# A nanobody against bacterial 4-carboxymuconolactone decarboxylase

The starting design is a 125-residue nanobody that sits on a mostly helical surface of bacterial 4-carboxymuconolactone decarboxylase. Every structure and outcome here is computed, with no experimental confirmation.

Target sequence: MEKDLYEQGLKIRREVVGDAYVDKALNDADSFSLPMQELVTKYCWGDVWARSGLERRDRSLVNLGMIAALNRPDELQAHIRGAINNGVTKDEIREVLLQVAIYCGMPAGLGSFKAARQVFKEMGI

Starting design: EVQLVESGGGLVQPGGSLRLSCAASGVDLSKYVAGWFRQAPGKGREFVATHKSTSAGDRTNYADSVKGRFTISRDNAGNSVYLQMNSLRAEDTAVYYCLFWPQDIYATSEQRYYWGQGTQVTVSS

Here is the predicted structure of the unmutated complex.
């Protein structure tokens, strides 16, 4: 079970994030960054994302809220694309970001809407 | 230039079936996420289904409204995507668009999103 945590994490990471990004992240890792890449692959993807208690799309929704609250617009845009890949709708994304505005502050909410609208425009949706 | 051509639309009775096809030409999109969106009169484009291939395997996602009735698939070369629509209902009436986009969620705005021209599906009793 423990020995499969990295392999499970790598599989899920590739499924959610995409092969090209994962390959670059691992190939570019050096002695300074490698422990962080291992931590991400094993415990973010192999443990938490692998748990059956929430569907993958629901985990994406939770992530959108947290990333929006942390005011990380580039990361938010990436995870909005990931959420759409997992079948999350524009209406669902709007509801999450409205919740962020109320619980985390209007600047975070407004900035998150701007980031989301840019992704939708780029996709043509 | 890349072109996507949808086909297979038409008029069908409730409970009937249609198979939509989308063929890409001019570029290799086999590593892109493939999807179907639809637009009913007076509404925005609505997510229907996605097909994503990674080194970890294939994944599909469906809107709740079509789960169990629609099946997305892809040819072996990956440049054509299909939507098998069974048990059609009046609310499935829409223009159906195929879309290909990058699977890497961190891809920049310079990544191309490829939309088809649309094919009409009309479900009428």
């Amino acid at each position: 079970m423990e020995k499969d945590l990295y392999e499970q994490g790598l599989k899920i990471r590739r499924e959610v994030v995409g092969d090209a990004y994962v390959d670059k992240a691992l190939n570019d890792a050096d002695s300074f960054s490698l422990p962080m890449q291992e931590l991400v692959t094993k415990y973010c993807w192999g443990d938490v994302w692998a748990r059956s208690g929430l569907e993958r799309r629901d985990r994406s929704l939770v992530n959108l809220g947290m990333i929006a609250a942390l005011n990380r617009p580039d990361e938010l845009q990436a995870h909005i694309r990931g959420a759409i890949n997992n079948g999350v709708t524009k209406d669902e994304i709007r509801e999450v970001l409205l919740q962020v505005a109320i619980y985390c502050g209007m600047p975070a909410g407004l900035g998150s809407f701007k980031a989301a609208r840019q992704v939708f425009k780029e996709m043509g949706i | 230039e890349v072109q996507l051509v949808e086909s297979g639309g038409g008029l069908v009775q409730p409970g009937g079936s249609l198979r939509l096809s989308c063929a890409a030409s001019g570029v290799d999109l086999s590593k892109y996420v493939a999807g179907w969106f639809r637009q009913a009169p007076g509404k925005g484009r609505e997510f229907v289904a996605t097909h994503k291939s990674t080194s970890a395997g294939d994944r599909t996602n469906y809107a709740d409204s079509v789960k169990g009735r629609f099946t997305i698939s892809r040819d072996n070369a990956g440049n054509s995507v299909y939507l098998q629509m069974n048990s059609l209902r009046a609310e499935d009436t829409a223009v159906y668009y195929c879309l290909f986009w990058p699977q890497d969620i961190y891809a920049t705005s310079e990544q191309r999103y490829y939309w088809g021209q649309g094919t009409q599906v009309t479900v009428s009793s």

Numbering runs sequentially along each chain and follows no antibody scheme. The binder's CDR2 lies against target Lys11, Glu15, Asp19 and Arg56. In CDR3, Ile105 and Tyr106 settle among target Val17, Tyr21, Glu75, Ala78 and Arg81, while the binder's Trp101 and Tyr113 reach target Met123. Framework residues Phe37, Arg45 and Trp115 meet the target's C-terminal end.

## CDR2 and CDR3 along target residues 15 to 21

Mutant 1 makes the CDR2 substitutions Lys52Ile and Ser55Asn. In the starting design, Lys52 hydrogen-bonds to the backbone of target Glu15, and Ser55 bonds to target Asp19 through both backbone and side chain. Against the target, the mutant is predicted to perform better than the starting design, and it becomes the running best.

Ile52 now rests against target Asn85. Asn55 keeps the backbone hydrogen bond and lies against target Asp19, which also gains a salt bridge from the binder's Lys31. The added packing and charge pairing plausibly outweigh the lost hydrogen bonds, though neither substitution can be credited alone.

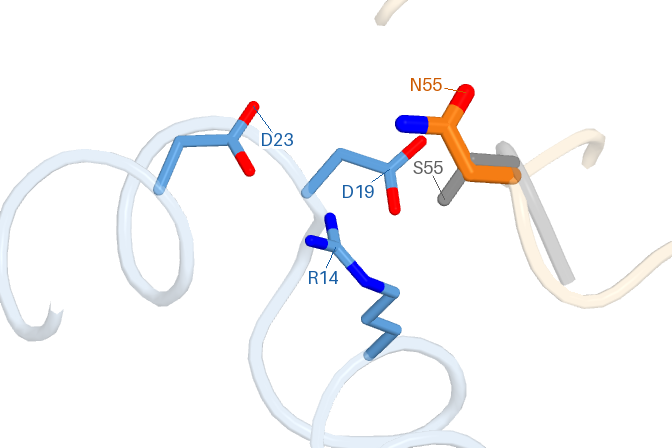
Ser55Asn beside target Arg14, Asp19 and Asp23, with the old side chain in gray, the new one in orange and target residues in blue. Dashes in these pictures mark polar contacts in a single prediction; the text follows the consensus of the predictions, so the two can differ.

Mutant 2 combines Gly57Ser in CDR2 with Asp104Asn in CDR3. Gly57 has no steady partner on the target, and Asp104 leans on target Tyr21. Predicted affinity improves over the running best, and both substitutions carry forward.

Ser57 adds a hydrogen bond to target Glu15, while Asn104 keeps the Tyr21 contact. The gain may come from the new bond, from removing a negative charge near a stretch of the target that includes acidic residues, or from both.

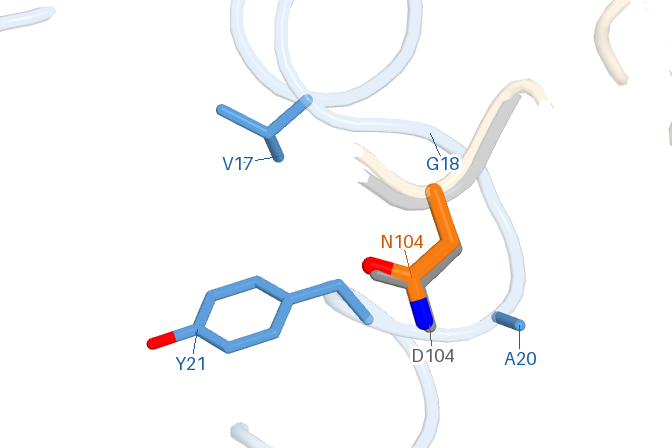
Asp104Asn with target Val17, Gly18, Ala20 and Tyr21.

Mutant 3 carries Gln103Glu and Asn104Asp in CDR3. Gln103 touches target Gly18 and hydrogen-bonds to the backbone of target Asp19, and Asn104 contacts target Tyr21. Assessed for binding, the mutant is predicted to hold the target far less strongly than the running best, and it is set aside.

Both new residues keep the old contacts, but Glu103 puts a negative charge close to target Asp19. Elsewhere, binder Trp101 and Ile105 gain packing with target Asn85 and His79, respectively, and binder Arg59 loses its packing with target Arg56. Because the side chains hardly change shape, charge repulsion is the likely cost.

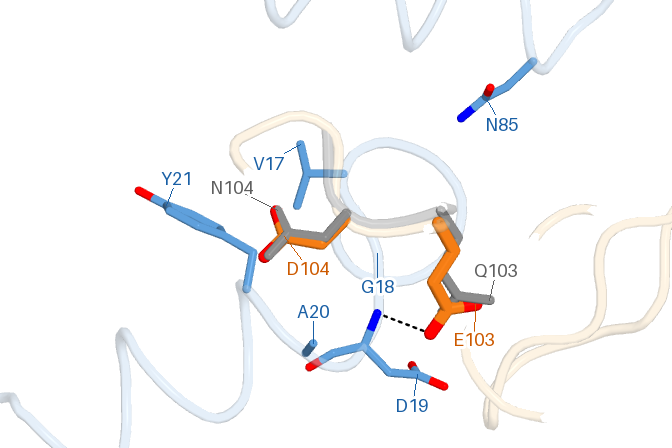
Gln103Glu and Asn104Asp with target Val17 through Tyr21 and Asn85.

## The CDR3 tip and the surroundings of target Asp19

Mutant 4 introduces Asn104Met and Tyr106Met. Asn104 lies on target Tyr21, while Tyr106 fits against target Val17, Tyr21, Glu75 and Ala78 and hydrogen-bonds to Glu75. Put simply, the pair is expected to make the binder stick far less tightly than the running best.

The mutant has no reliable placement on the target, so its contacts cannot be read. Methionine offers neither a flat ring nor a hydroxyl, which suggests a loss at position 106, although position 104 may contribute.

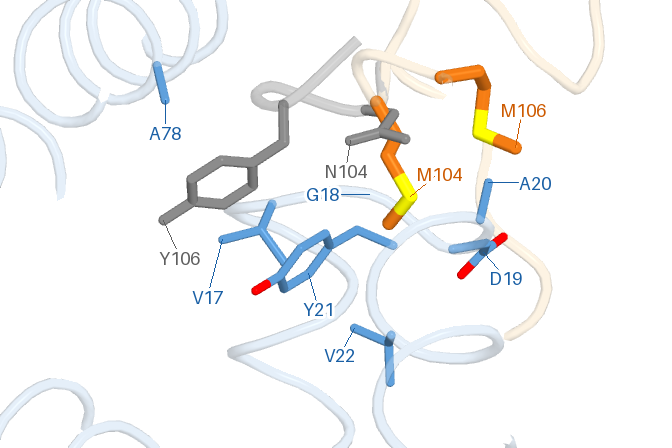
Tyr106Met and Asn104Met laid onto the earlier design's pose, with target Val17 through Val22 and Ala78.

Mutant 5 pairs Leu99Val with Tyr106Ile, both in CDR3. Leu99 only grazes target Met123 and Ile125, whereas Tyr106 spans the site from target Tyr21 to Glu75. In the prediction, this mutant performs far worse against the target than the running best.

No dependable bound arrangement emerges. Isoleucine is hydrophobic but short and branched, so it probably cannot cover the tyrosine's site, and its side chain cannot hydrogen-bond. The effect of Val99 is not separated.

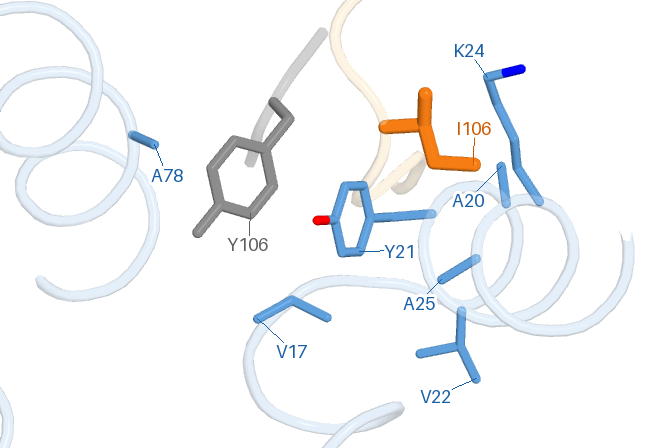
Tyr106Ile laid onto the earlier design's pose, near target residues including Val17, Tyr21 and Ala78.

Mutant 6 makes Lys31Gln in CDR1 and Tyr106Val in CDR3. Lys31 forms the salt bridge to target Asp19, and Tyr106 supplies ring packing and the bond to target Glu75. Computed affinity is greatly diminished versus the running best.

Gln31 only brushes Asp19, and Val106 retains just target Tyr21 from the tyrosine's partners. The binder's neighboring residues loosen too: Gln103 loses its packing with target Gly18, Asn104 with target Tyr21, and Ile105 its backbone hydrogen bond to target Val17. This suggests that the tyrosine helps seat the whole loop tip, though the missing salt bridge may share responsibility.

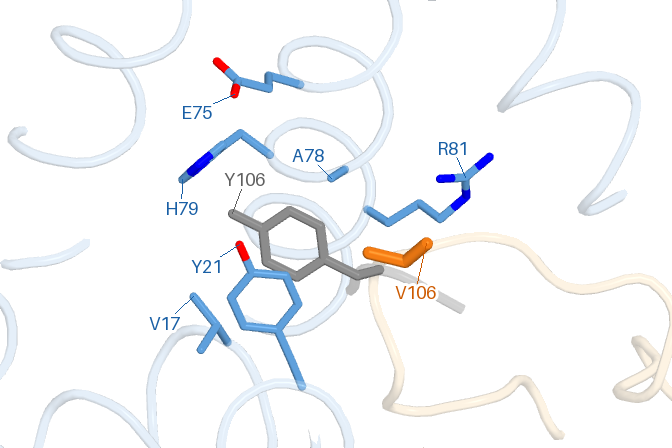
Tyr106Val with target Val17, Tyr21, Glu75, Ala78, His79 and Arg81.

Mutant 7 combines Lys31Asp and Gln103Trp. Both old residues engage target Asp19, Lys31 through its charge and Gln103 through a hydrogen bond to the target backbone. The mutant is modelled as binding much less strongly than the running best.

Its position on the target is uncertain, so any reason rests on chemistry alone. Asp31 would turn attraction to Asp19 into repulsion, and a bulky tryptophan may not fit against target Gly18.

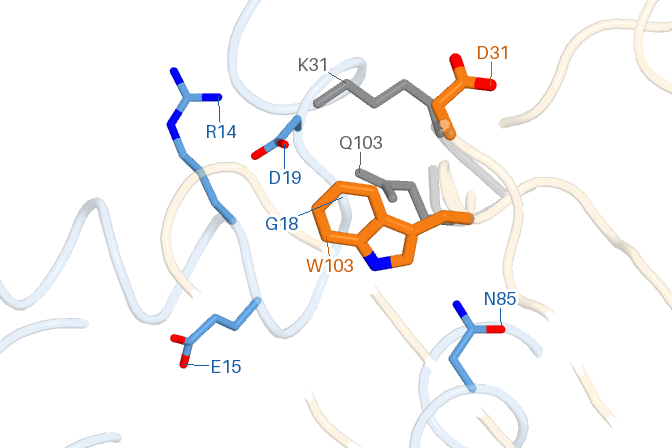
Gln103Trp and Lys31Asp with target Arg14, Glu15, Gly18, Asp19 and Asn85.

Mutant 8 carries Val33His in CDR1 with Tyr106Met. Val33 makes only glancing contact with target Asn85, and Tyr106 occupies its site beside target Val17 and Ala78. In short, the binder is predicted to stick much less tightly than the running best.

There is no trustworthy complex to inspect. Tyr106Met is shared with mutant 4, which points toward the missing tyrosine without showing whether His33 is tolerated.

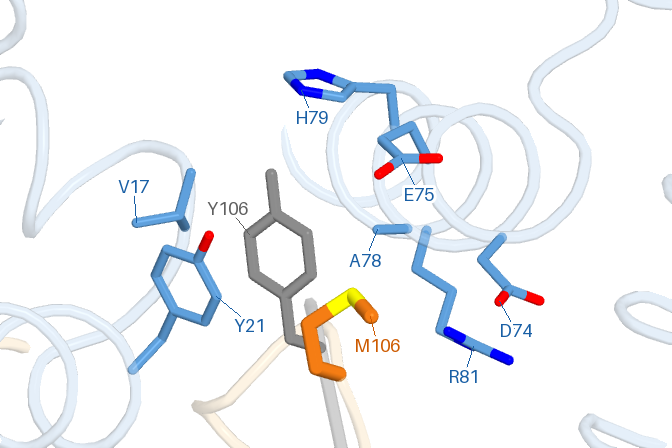
Tyr106Met with target Val17, Tyr21, Asp74, Glu75, Ala78, His79 and Arg81.

Mutant 9 joins Asn55Phe in CDR2 to Tyr106Met. Asn55 rests on target Asp19 and bonds to it through the binder backbone, while Tyr106 bonds to target Glu75. Against the target, its computed performance falls far below the running best.

The binding geometry is again unresolved. A phenyl ring may be a poor neighbor for the charged Asp19, but tyrosine loss is the common feature of mutants 4, 5, 6, 8 and 9. Mutant 2 remains the running best.

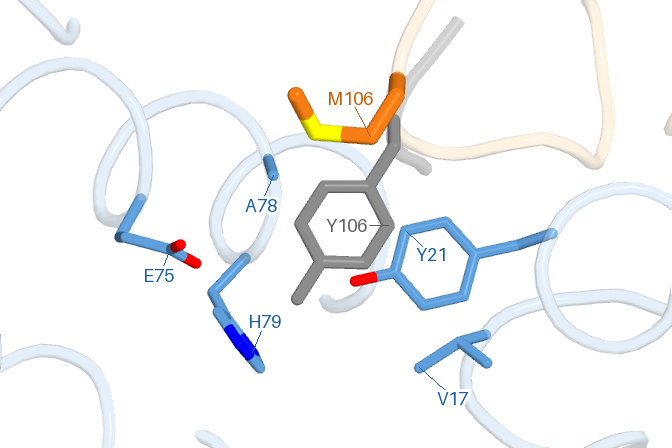
Tyr106Met with target Val17, Tyr21, Glu75, Ala78 and His79.

## CDR2 against the helix bearing target Lys11 and Glu15

Mutant 10 introduces Thr54Leu and Ala56Glu. Thr54 lightly touches target Arg14, Glu15 and Asp19, and Ala56 nestles against target Lys11 and Arg14. Predicted affinity drops sharply from the running best.

Leu54 packs against target Glu15, but Glu56 finds no steady contact despite the basic residues nearby. Binder Arg59 gains a salt bridge to Glu15 and loses its packing with target Arg56, while binder Lys31 loses its packing with target Asp19. The larger side chains may shift the loop in a way that the new contacts cannot offset.

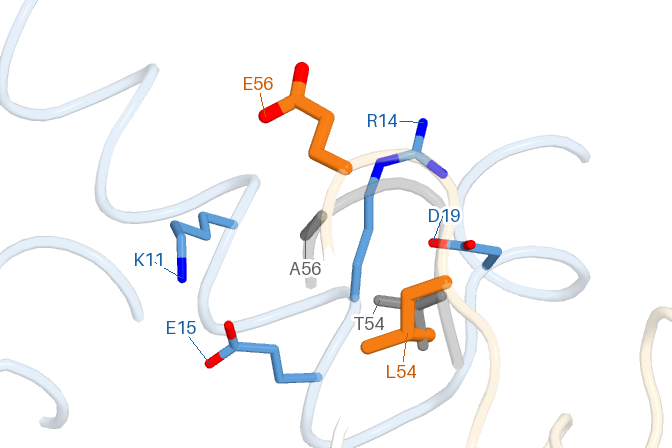
Thr54Leu and Ala56Glu with target Lys11, Arg14, Glu15 and Asp19.

Mutant 11 makes Ala56Tyr and Gly57's successor an arginine, Ser57Arg. Ala56 contacts target Lys11 and Arg14, and Ser57 hydrogen-bonds to target Glu15. Binding to the target is predicted to be far weaker than for the running best.

Tyr56 keeps the alanine's partners. Arg57 forms a salt bridge with Glu15 but also brings positive charge close to target Lys11 and Arg56. Binder Thr54 gains packing with Glu15, and binder Lys31 loses its packing with target Asp19. Repulsion, perhaps together with added bulk, appears to outweigh the salt bridge.

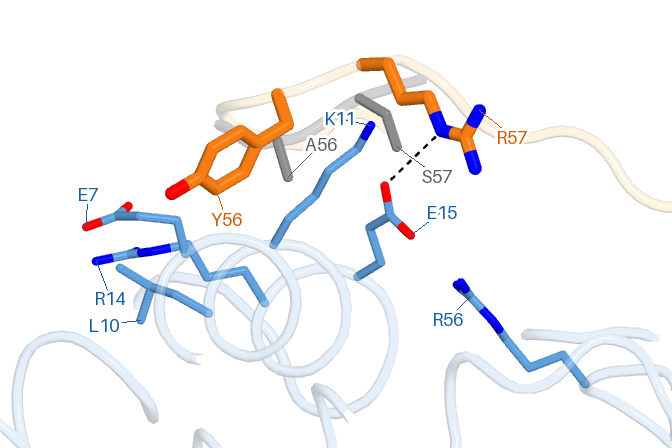
Ala56Tyr and Ser57Arg with target Glu7, Leu10, Lys11, Arg14, Glu15 and Arg56.

## CDR3 near the target's C-terminus, together with CDR2

Mutant 12 carries Trp101Phe and Ile105Met in CDR3. Trp101 hydrogen-bonds to target Asn85 and lies on target Met123. Ile105 fits against target Val17, Ala78 and Arg81, and its backbone bonds to Val17 and Arg81. Put simply, these substitutions are predicted to leave the binder far less tightly attached than the running best.

No reliable docking arrangement is found. Phenylalanine lacks the indole's hydrogen-bond donor and some of its surface, and flexible methionine may brace the loop less well than isoleucine. Either could account for the loss.

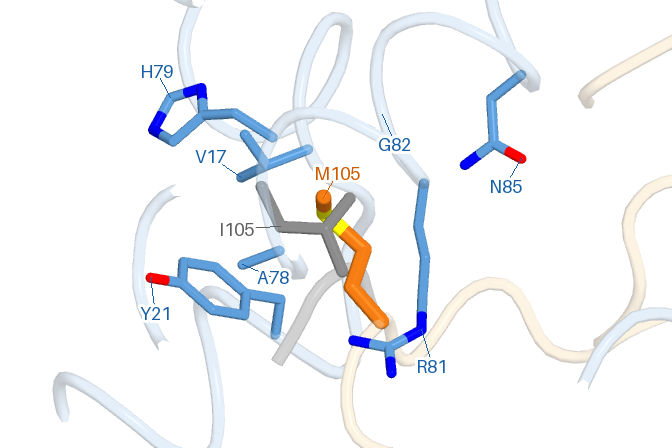
Ile105Met with target Val17, Tyr21, Ala78, His79, Arg81, Gly82 and Asn85.

Mutant 13 pairs Thr54Gln in CDR2 with Tyr113His in CDR3. Thr54 skims target Arg14, Glu15 and Asp19, and Tyr113 covers target Glu122 and Met123. The mutant is predicted to perform far worse against the target than the running best.

Its placement is too uncertain to assign contacts. The smaller, more polar histidine may cover Met123 poorly, and the longer glutamine may disturb CDR2.

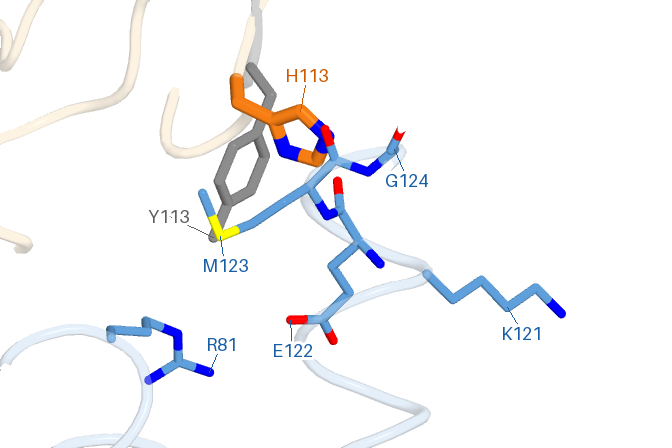
Tyr113His laid onto the earlier design's pose, with target Arg81 and Lys121 through Gly124.

Mutant 14 combines Ala56Ser in CDR2 with Leu99Phe in CDR3. Ala56 sits against target Lys11 and Arg14, while Leu99 scarcely reaches target Met123 and Ile125. Modelled affinity improves over the running best, and this mutant takes its place.

Ser56 touches Lys11, and Phe99 has no persistent target contact. Binder Thr50, Thr54 and Ser57 gain packing with target Asn85, Glu15 and Lys11, respectively, while binder Asn61 and Trp101 lose their hydrogen bonds to Asn85. The loops may settle a little differently, but the contacts do not clearly explain the gain or assign it to either substitution.

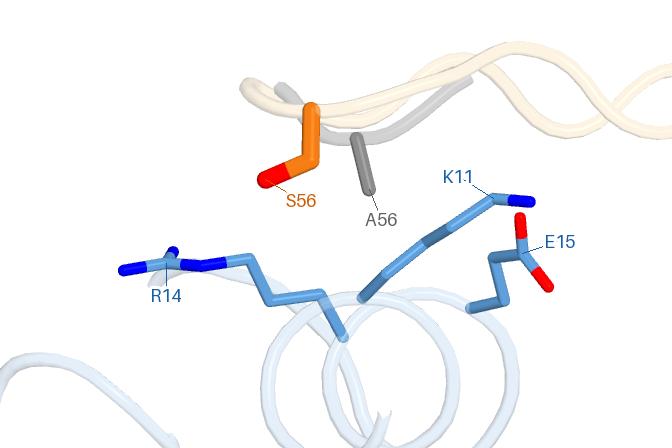
Ala56Ser with target Lys11, Arg14 and Glu15.

Mutant 15 introduces Thr54Arg and Trp101Leu. Thr54 now rests on target Arg14 and Glu15, and Trp101 on target Ile84, Met123 and Ile125. The mutant is expected to bind the target far less strongly than the running best, and it is not kept.

No well-defined complex emerges. Leucine probably covers less of the hydrophobic patch than tryptophan does, and Arg54 may crowd the helix or repel target Arg14.

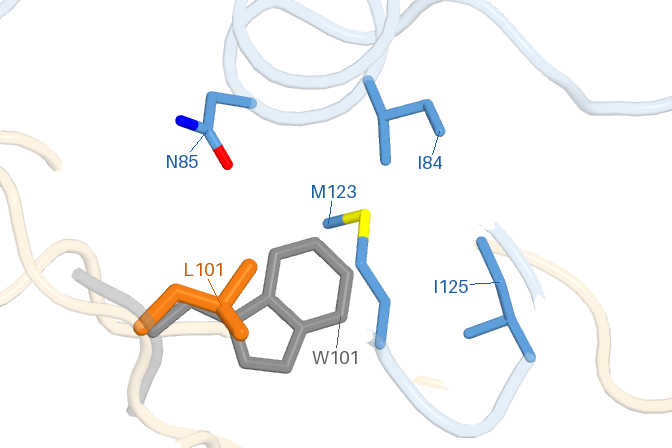
Trp101Leu laid onto the earlier design's pose, with target Ile84, Asn85, Met123 and Ile125.

## The whole interface

The overall best is mutant 14, which carries Lys52Ile, Ser55Asn, Ala56Ser, Gly57Ser, Leu99Phe and Asp104Asn. It is predicted to bind far better than the starting design, and its interface is modelled with confidence.

Final design: EVQLVESGGGLVQPGGSLRLSCAASGVDLSKYVAGWFRQAPGKGREFVATHISTNSSDRTNYADSVKGRFTISRDNAGNSVYLQMNSLRAEDTAVYYCFFWPQNIYATSEQRYYWGQGTQVTVSS

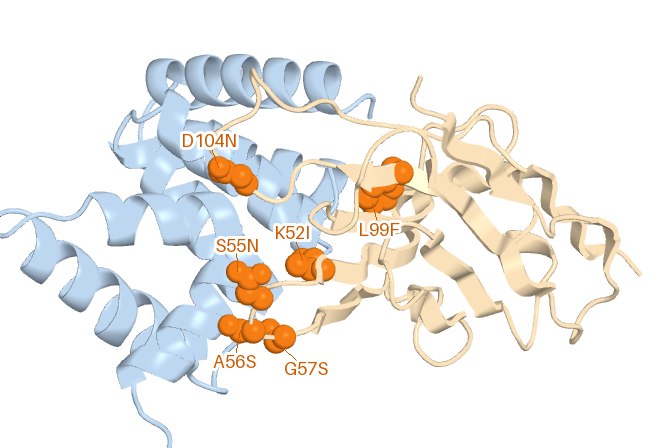
The final complex, with the target in pale blue, the binder in pale orange and side chains that differ from the start as orange spheres.

Because substitutions come in pairs throughout, preferences at single positions are inferences. The predictions favor a CDR3 that keeps Tyr106 for ring packing and a hydrogen bond to target Glu75, beside a branched Ile105 against target Val17, Ala78 and Arg81. They also favor large aromatics at binder Trp101 and Tyr113 around target Met123, next to the untested framework contacts of Phe37 and Trp115.

Around target Asp19 and Tyr21, the favored binder has a positive Lys31 and neutral amides at Asn55, Gln103 and Asn104. Its CDR2 sets hydrophobic Ile52 against target Asn85, and small hydroxyl side chains at positions 54, 56 and 57 against the mixed charges of target Lys11, Arg14 and Glu15.

The predictions disfavor aliphatic replacements for binder Tyr106, smaller side chains at binder positions 101 and 113, acidic residues facing target Asp19, and bulky or charged residues at binder positions 54 to 57.